Scientist: The target is a DUF1353 domain-containing protein from Gammaproteobacteria: MSTFQGEAITRWLPNREMQLLENFAFIDSKKLKWLAPIDSIVDGSSIPRIFWTVIGSPFVGKHRRASIIHDVYCQTKERPYKLVHKMFYEAMRCDGVSYLKAKVMYLAVKLGGPKWRE

The starting nanobody, numbered sequentially like the target, is: QVQLVESGGGLVQAGGSLRLSCAASGFTSSNYLSAWFRRAPGKEREFVAAIFSEEGVAFYTDSVKGRFTISRDHAKNTVSLQMNSLRPEDTAVYYCATMERGGHEFYWGQGTRVTVSA

Predicted structure:
């Protein structure tokens, strides 16, 4: 089963950014580790803004831990974007985000979120 | 040239129904998300409903759930909003909006006025 490791301890910065103060990770159902390193800076931009007005801020609510990991990997682009967006869905479900809300947020990033090439 | 044209607005008594339509033309790529927003007098534009074009997954702001239904007709390239059990607080100019796949901004229609009288 999937799980989070560590705590999402953050410092607010100007312009709605947050800095991680400790390593924080998600372990998916296939045992792949998704590490968000200490000092990572996140701002939620990996989630299209229209969904902030519908579902709430990326950093408030049950989806906030998943949003942090997702934003980090969308910045580093070290893994395929399709895998990053699928991990986002799984991480939200791990934290108890409802099926409908997780599905909507997943479709938001899958279809309207960041995409990159290897 | 991309154009969105809304129709179906009007004056209706509380408890009544209206069906709004939005015709889209001039797009060079497939639409990813179609939405309705509204602006009440003296207020900012707010989200009402949206539908993912291919998946058909719809979502709504809380105040309209169960009363409004968004739908899309791919053959006619139209998006509709069925508004039932209308309330005076639904009085607003309703705007159709569409986002192309891979796009970052909505294209907007000019709006259609809905007035719900007590």
């Amino acid at each position: 089963m999937s799980t989070f490791q560590g705590e999402a301890i953050t410092r607010w910065l100007p312009n709605r950014e947050m800095q991680l103060l400790e390593n924080f990770a998600f372990i998916d159902s296939k045992k792949l580790k998704w590490l968000a390193p200490i000092d990572s800076i996140v701002d939620g931009s990996s989630i299209p803004r229209i969904f902030w007005t519908v579902i709430g801020s990326p950093f408030v609510g049950k989806h906030r831990r998943a949003s942090i990991i997702h934003d980090v990997y969308c910045q580093t682009k070290e893994r395929p974007y399709k895998l990053v967006h699928k991990m986002f869905y799984e991480a939200m479900r791990c934290d108890g985000v409802s099926y409908l809300k997780a599905k909507v947020m997943y479709l938001a990033v899958k279809l309207g979120g960041p995409k990159w090439r290897e | 040239q991309v154009q969105l044209v809304e129709s179906g607005g009007g004056l209706v008594q509380a408890g009544g129904s209206l069906r709004l339509s939005c015709a889209a033309s001039g797009f060079t790529s497939s639409n990813y998300l179609s939405a309705w927003f509204r602006r009440a007098p003296g207020k900012e534009r707010e989200f009402v409903a949206a539908i993912f074009s291919e998946e058909g997954v719809a979502f709504y702001t809380d105040s309209v759930k169960g009363r409004f239904t968004i739908s899309r007709d791919h053959a006619k390239n139209t998006v509709s909003l069925q508004m039932n059990s209308l309330r005076p607080e639904d009085t607003a100019v309703y705007y159709c909006a569409t986002m192309e796949r891979g796009g970052h901004e909505f294209y907007w229609g000019q709006g259609t006025r809905v007035t719900v009288s007590a």

Colleague: All structures and binding outcomes here are computed predictions, not measurements.

Scientist: With the starting design as the template, what does F52I in CDR2 do?

Colleague: It is predicted to weaken binding. The binder's Phe52 nestles among the target's Phe51, Leu107, Ala108 and Leu111, a hydrophobic patch formed by helices. With isoleucine, the complex cannot be modelled reliably. A smaller, branched side chain probably fills that space less well than a flat ring.

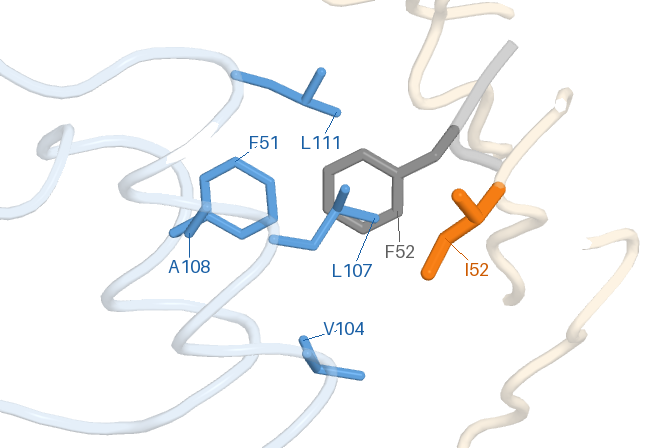
F52I, with the old side chain gray, the new one orange, and target residues Phe51, Val104, Leu107, Ala108 and Leu111 blue. The close-ups each come from a single predicted structure, whose polar contacts are dashed; the text goes by what most predictions agree on, which may be fewer bonds.

Scientist: What about L33Y, in CDR1?

Colleague: That candidate scores below the template. The binder's Leu33 only grazes the target's Ile50 and Phe51. Tyrosine may be too bulky there, but the candidate has no dependable structure to show it.

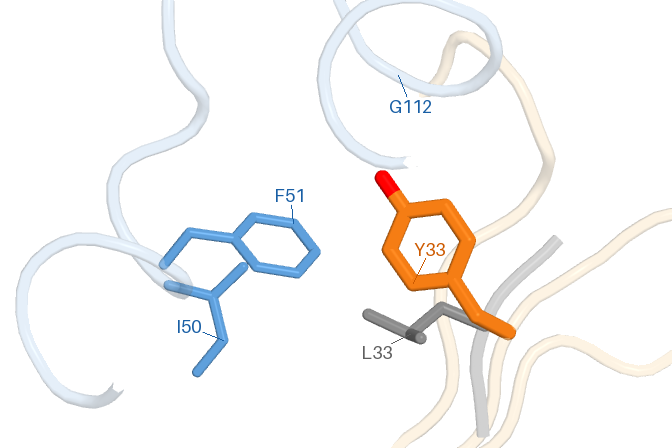
L33Y laid onto the template's pose, with target residues Ile50, Phe51 and Gly112.

Scientist: And E55G, in CDR2?

Colleague: Predicted binding is weaker. The binder's Glu55 lies against the target's Leu107, and with glycine the binder's placement becomes uncertain. Removing the side chain gives up that contact and may also make the loop too flexible.

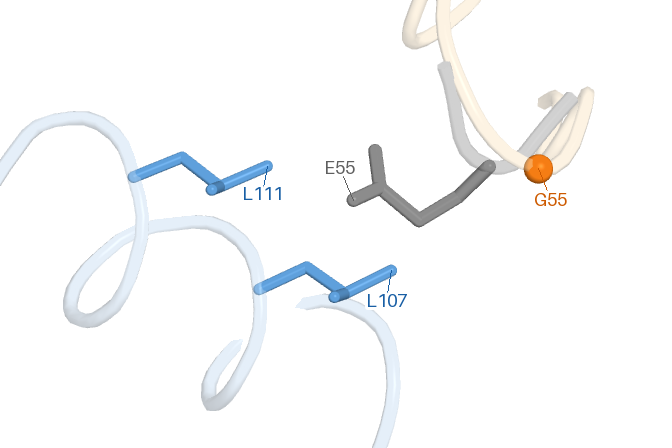
E55G laid onto the template's pose, with target residues Leu107 and Leu111.

Scientist: Y32W+F52V+R101Y puts an edit in each CDR. How does it fare?

Colleague: The calculation disfavors it. In the template, Tyr32 hydrogen-bonds to the target's backbone at Ala108 and Gly112 and rests against its Leu111 and Gly112, while the binder's Arg101 just brushes that leucine. No clear binding mode emerges for the candidate. Losing the Phe52 ring is a plausible cause, given F52I, but the other edits may contribute.

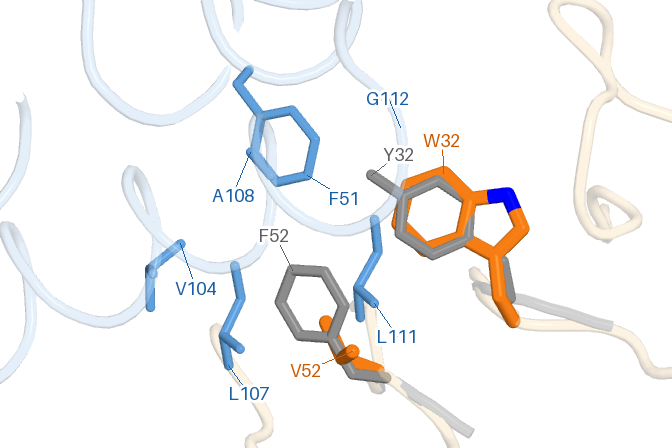
Y32W and F52V laid onto the template's pose, with target residues including Phe51, Ala108, Leu111 and Gly112.

Scientist: What happens with L33K+R101K+F106W?

Colleague: It scores below the template. The binder's Phe106, in CDR3, sits against the target's Ile50, with the binder's Leu33 close by. Tryptophan adds bulk, and Lys33 would bring a charge beside hydrophobic surface, whereas Lys101 keeps the existing charge. The new contacts are too uncertain to single out any edit.

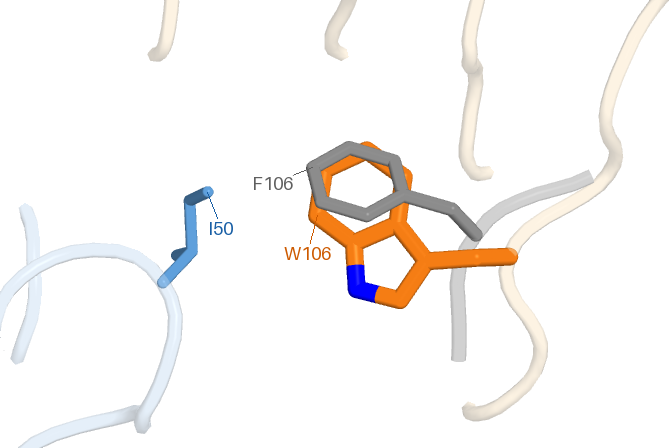
F106W laid onto the template's pose, with target residue Ile50.

Scientist: How about Y32F+F52H+V57L?

Colleague: Together they are predicted to weaken binding. On the binder, Phe32 lacks tyrosine's hydrogen-bonding hydroxyl, His52 offers a smaller, more polar ring, and Leu57 enlarges a CDR2 side chain that already meets the target's Leu107. Any of these could matter, and the model does not settle on a convincing complex.

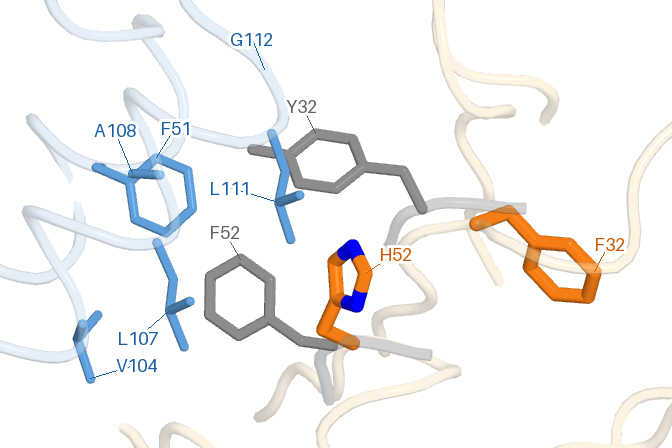
F52H and Y32F laid onto the template's pose, with target residues including Phe51, Leu107, Ala108 and Gly112.

Scientist: And L33G+F52E+R101Y?

Colleague: Predicted binding is weaker than the template's. The candidate cannot be placed with confidence, but putting glutamate where the binder's Phe52 meets hydrophobic helices is likely to be costly. The effects of stripping the Leu33 side chain and adding Tyr101 cannot be separated from that.

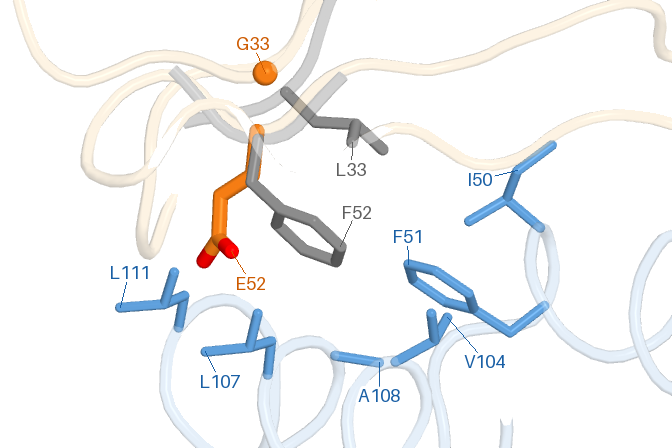
F52E and L33G laid onto the template's pose, with target residues including Ile50, Phe51, Leu107 and Leu111.

Scientist: What does F59Y, in CDR2, do alone?

Colleague: It is disfavored by the calculation. The binder's Phe59 presses against the target's Phe51, Val54 and Val104, and the tyrosine version has no trustworthy placement. The only addition is a hydroxyl, which may lack room or a hydrogen-bond partner among those nonpolar side chains.

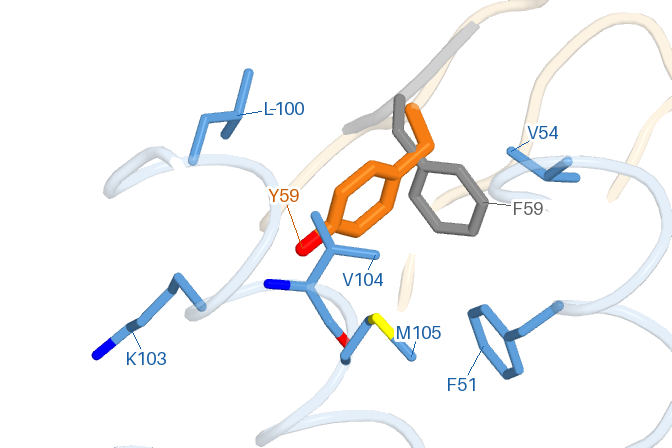
F59Y laid onto the template's pose, with target residues including Phe51, Val54 and Val104.

Scientist: How does N31G+R101E+H104R compare?

Colleague: Predicted binding is far stronger, and this candidate becomes the template. In CDR3, Glu101 forms a salt bridge with the target's Lys115, where arginine only skimmed the target's Leu111. The binder's His104 had no steady contact, but Arg104 hydrogen-bonds to the target's backbone at Ser45 and Gly112 and lies against its Pro48.

Elsewhere, the binder's Gly102 gains a backbone-to-backbone hydrogen bond with the target's Leu111, and the binder's Leu33 settles onto the target's Phe51. Position 31, in CDR1, makes no lasting contact before or after. The contacts suggest that CDR3 is better anchored, though the edits arrive together.

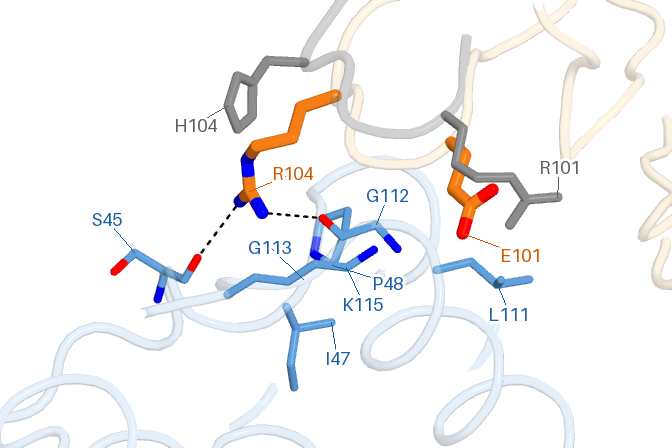
H104R and R101E, with target residues including Ser45, Pro48, Leu111, Gly112 and Lys115.

Scientist: On that template, what does L33M do?

Colleague: It scores below the template, so leucine stays. Both side chains contact the target's Phe51, and the binder's Met99 even gains contact with the target's Ile50. The contacts do not explain the drop.

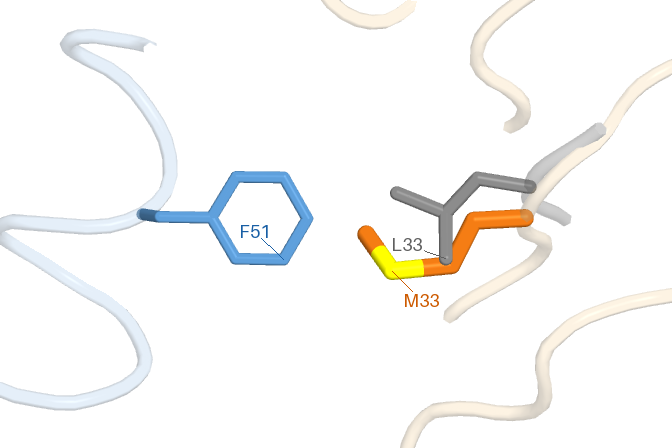
L33M, with target residue Phe51.

Scientist: What about S29P+M99Y+E105T?

Colleague: These edits are predicted to weaken binding greatly. The binder's Ser29 in CDR1 and Glu105 in CDR3 have no steady target contact, and its Met99, also in CDR3, only brushes the target's Ile50. Yet the candidate yields no reliable complex. Proline restricts the backbone, tyrosine adds bulk and threonine removes a charge, so altered loop shapes are one possible cause.

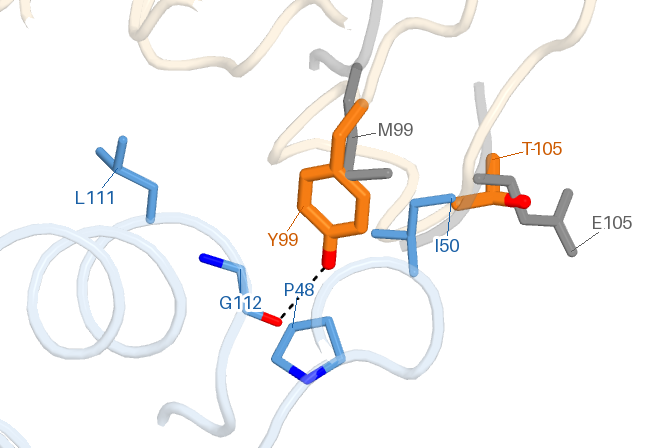
M99Y and E105T, with target residues Pro48, Ile50, Leu111 and Gly112.

Scientist: And S53L+E101K+G103S?

Colleague: The calculation disfavors it. The binder's Lys101 loses the salt bridge to the target's Lys115, and the like charges may repel. Ser103 lacks glycine's faint contact with the target's Gly112, and the binder's Arg104 loses its hydrogen bond to that residue. Position 53, in CDR2, makes no steady contact either way. This fits a loosened CDR3, without isolating one edit.

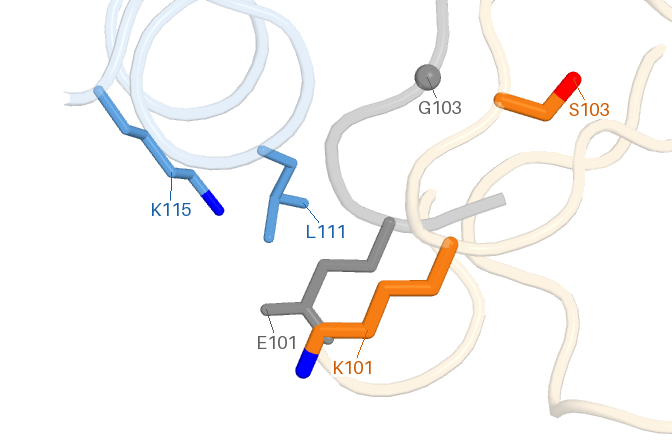
E101K and G103S, with target residues Leu111 and Lys115.

Scientist: G31N returns that position to its starting residue. What is the result?

Colleague: It is predicted to strengthen binding, and it is carried forward as the template. Glycine had no steady contact, and Asn31 only grazes the target's Leu111, so the effect may be indirect. The binder's Glu55 gains a salt bridge with the target's Lys110, and its Met99 now meets the target's Leu111. In exchange, the binder's Tyr32 eases off the target's Leu111 and Gly112, and its Phe52 leaves the target's Val104. The earlier gain therefore does not need N31G.

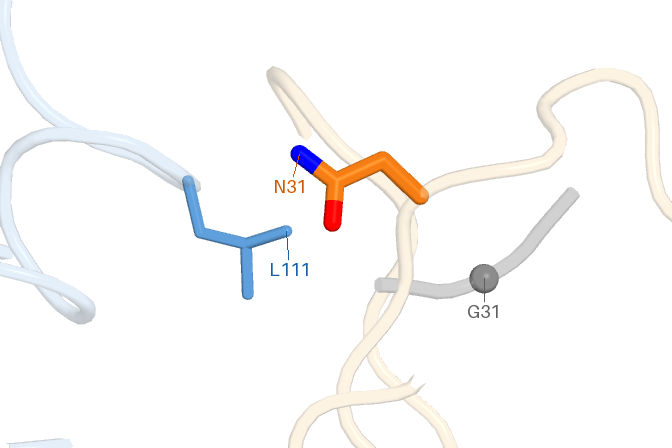
G31N, with the previous binder laid onto the new pose and target residue Leu111.

Scientist: What does N31D do?

Colleague: Predicted binding is about the same, and the template keeps Asn31. Aspartate makes a salt bridge with the target's Lys110 and fuller contact with its Leu111. Perhaps the cost of drawing charges out of water offsets those gains.

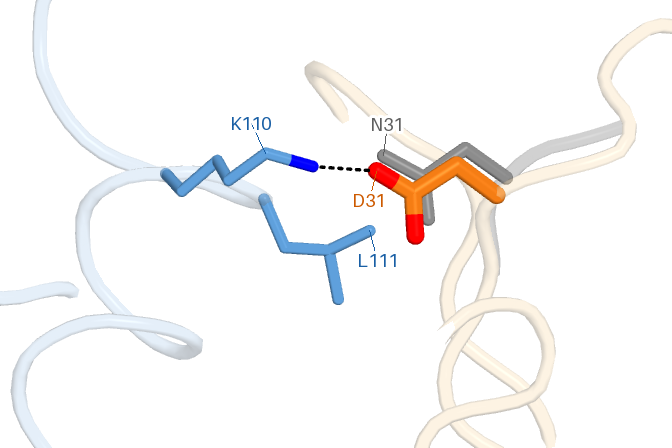
N31D, with target residues Lys110 and Leu111.

Scientist: How does E55Y+F59L+F106M fare?

Colleague: It scores far below the template. Tyrosine cannot keep Glu55's salt bridge to the target's Lys110. The binder also gives up the Phe59 ring against the target's Val54 and Val104, and the Phe106 ring against the target's Ile50. The candidate's placement is unresolved, and the losses may well add up.

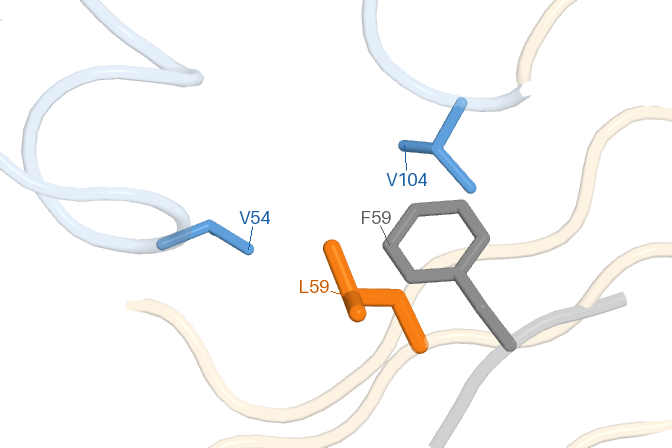
F59L, with target residues Val54 and Val104.

Scientist: And N31W?

Colleague: Predicted binding is much weaker. Tryptophan loses asparagine's light touch on the target's Leu111 and finds no steady partner. The binder's Tyr32 and Phe52 regain their earlier packing, but its Glu55 and Met99 lose their links to the target's Lys110 and Leu111. That pattern resembles the Gly31 design, suggesting that a modest polar side chain supports the favored arrangement better than either extreme of size.

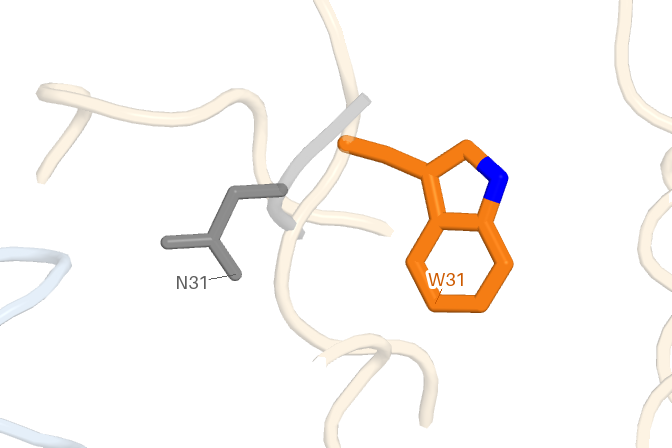
N31W, with the previous binder laid onto the new pose and no target residue near enough to draw.

Scientist: What about N31S+Y32W+F106Y?

Colleague: It is disfavored, and the template stands. The binder's Trp32 lies against the target's Phe51, Leu111 and Gly112, where tyrosine only skimmed Leu111. Its Tyr106 keeps the contact with the target's Ile50, while its Ser31 has no steady partner. However, the salt bridges from Glu55 and Glu101 disappear, as does Met99's contact with the target's Leu111. The added packing seems not to repay those losses.

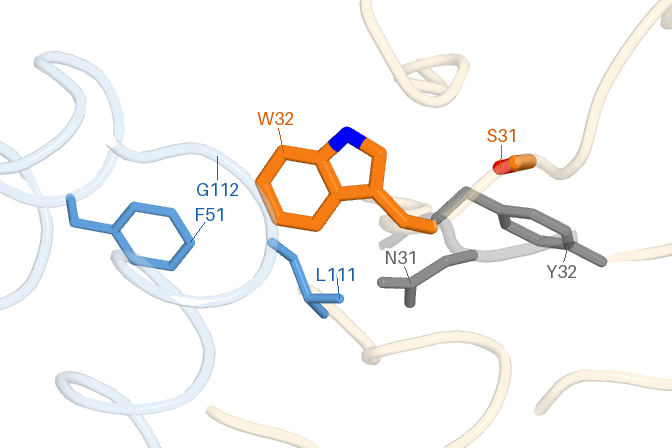
Y32W and N31S, with target residues Phe51, Leu111 and Gly112.

Scientist: Which candidate is best overall?

Colleague: The template reached through G31N, which differs from the start by R101E+H104R. Its predicted binding is far stronger than the start's, and its interface is modelled with moderate confidence. Its sequence is: QVQLVESGGGLVQAGGSLRLSCAASGFTSSNYLSAWFRRAPGKEREFVAAIFSEEGVAFYTDSVKGRFTISRDHAKNTVSLQMNSLRPEDTAVYYCATMEEGGREFYWGQGTRVTVSA

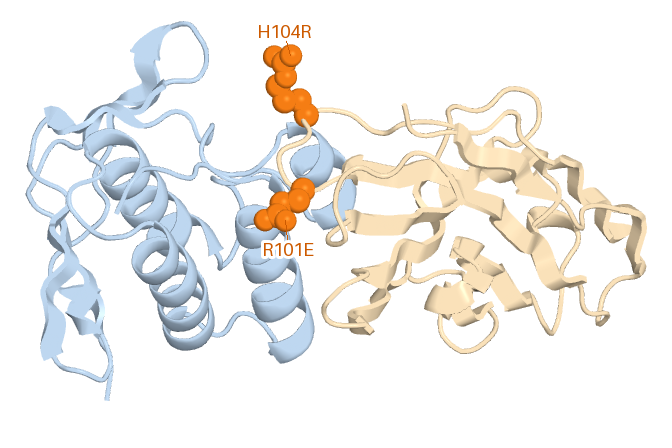
The whole final complex, with the target pale blue, the binder pale orange and the R101E and H104R side chains as orange spheres.

Scientist: So what does this target want from a binder?

Colleague: The predictions favor hydrophobic cover for its helices. The binder's Phe52 sits among the target's Phe51, Leu107, Ala108 and Leu111, and its Phe59 covers the target's Val54 and Val104. Both score above the single replacements tried. The binder's Leu33, Val57, Met99, Phe106 and framework Phe47 complete that surface.

Around it, the predictions favor acidic partners for the target's lysines: binder Glu55 for Lys110 and binder Glu101 for Lys115. A backbone hydrogen bond also joins the binder's Gly102 to the target's Leu111. Arg104 is favored together with Glu101, but it is not among the final model's steady contacts, so its own share is uncertain. At binder position 31, asparagine and aspartate do about equally well.

The calculation disfavors glycine or tryptophan at 31, tyrosine or methionine at 33, giving up phenylalanine at 52, glycine at 55 and an added hydroxyl at 59. It also disfavors extra packing that comes at the expense of the salt bridges.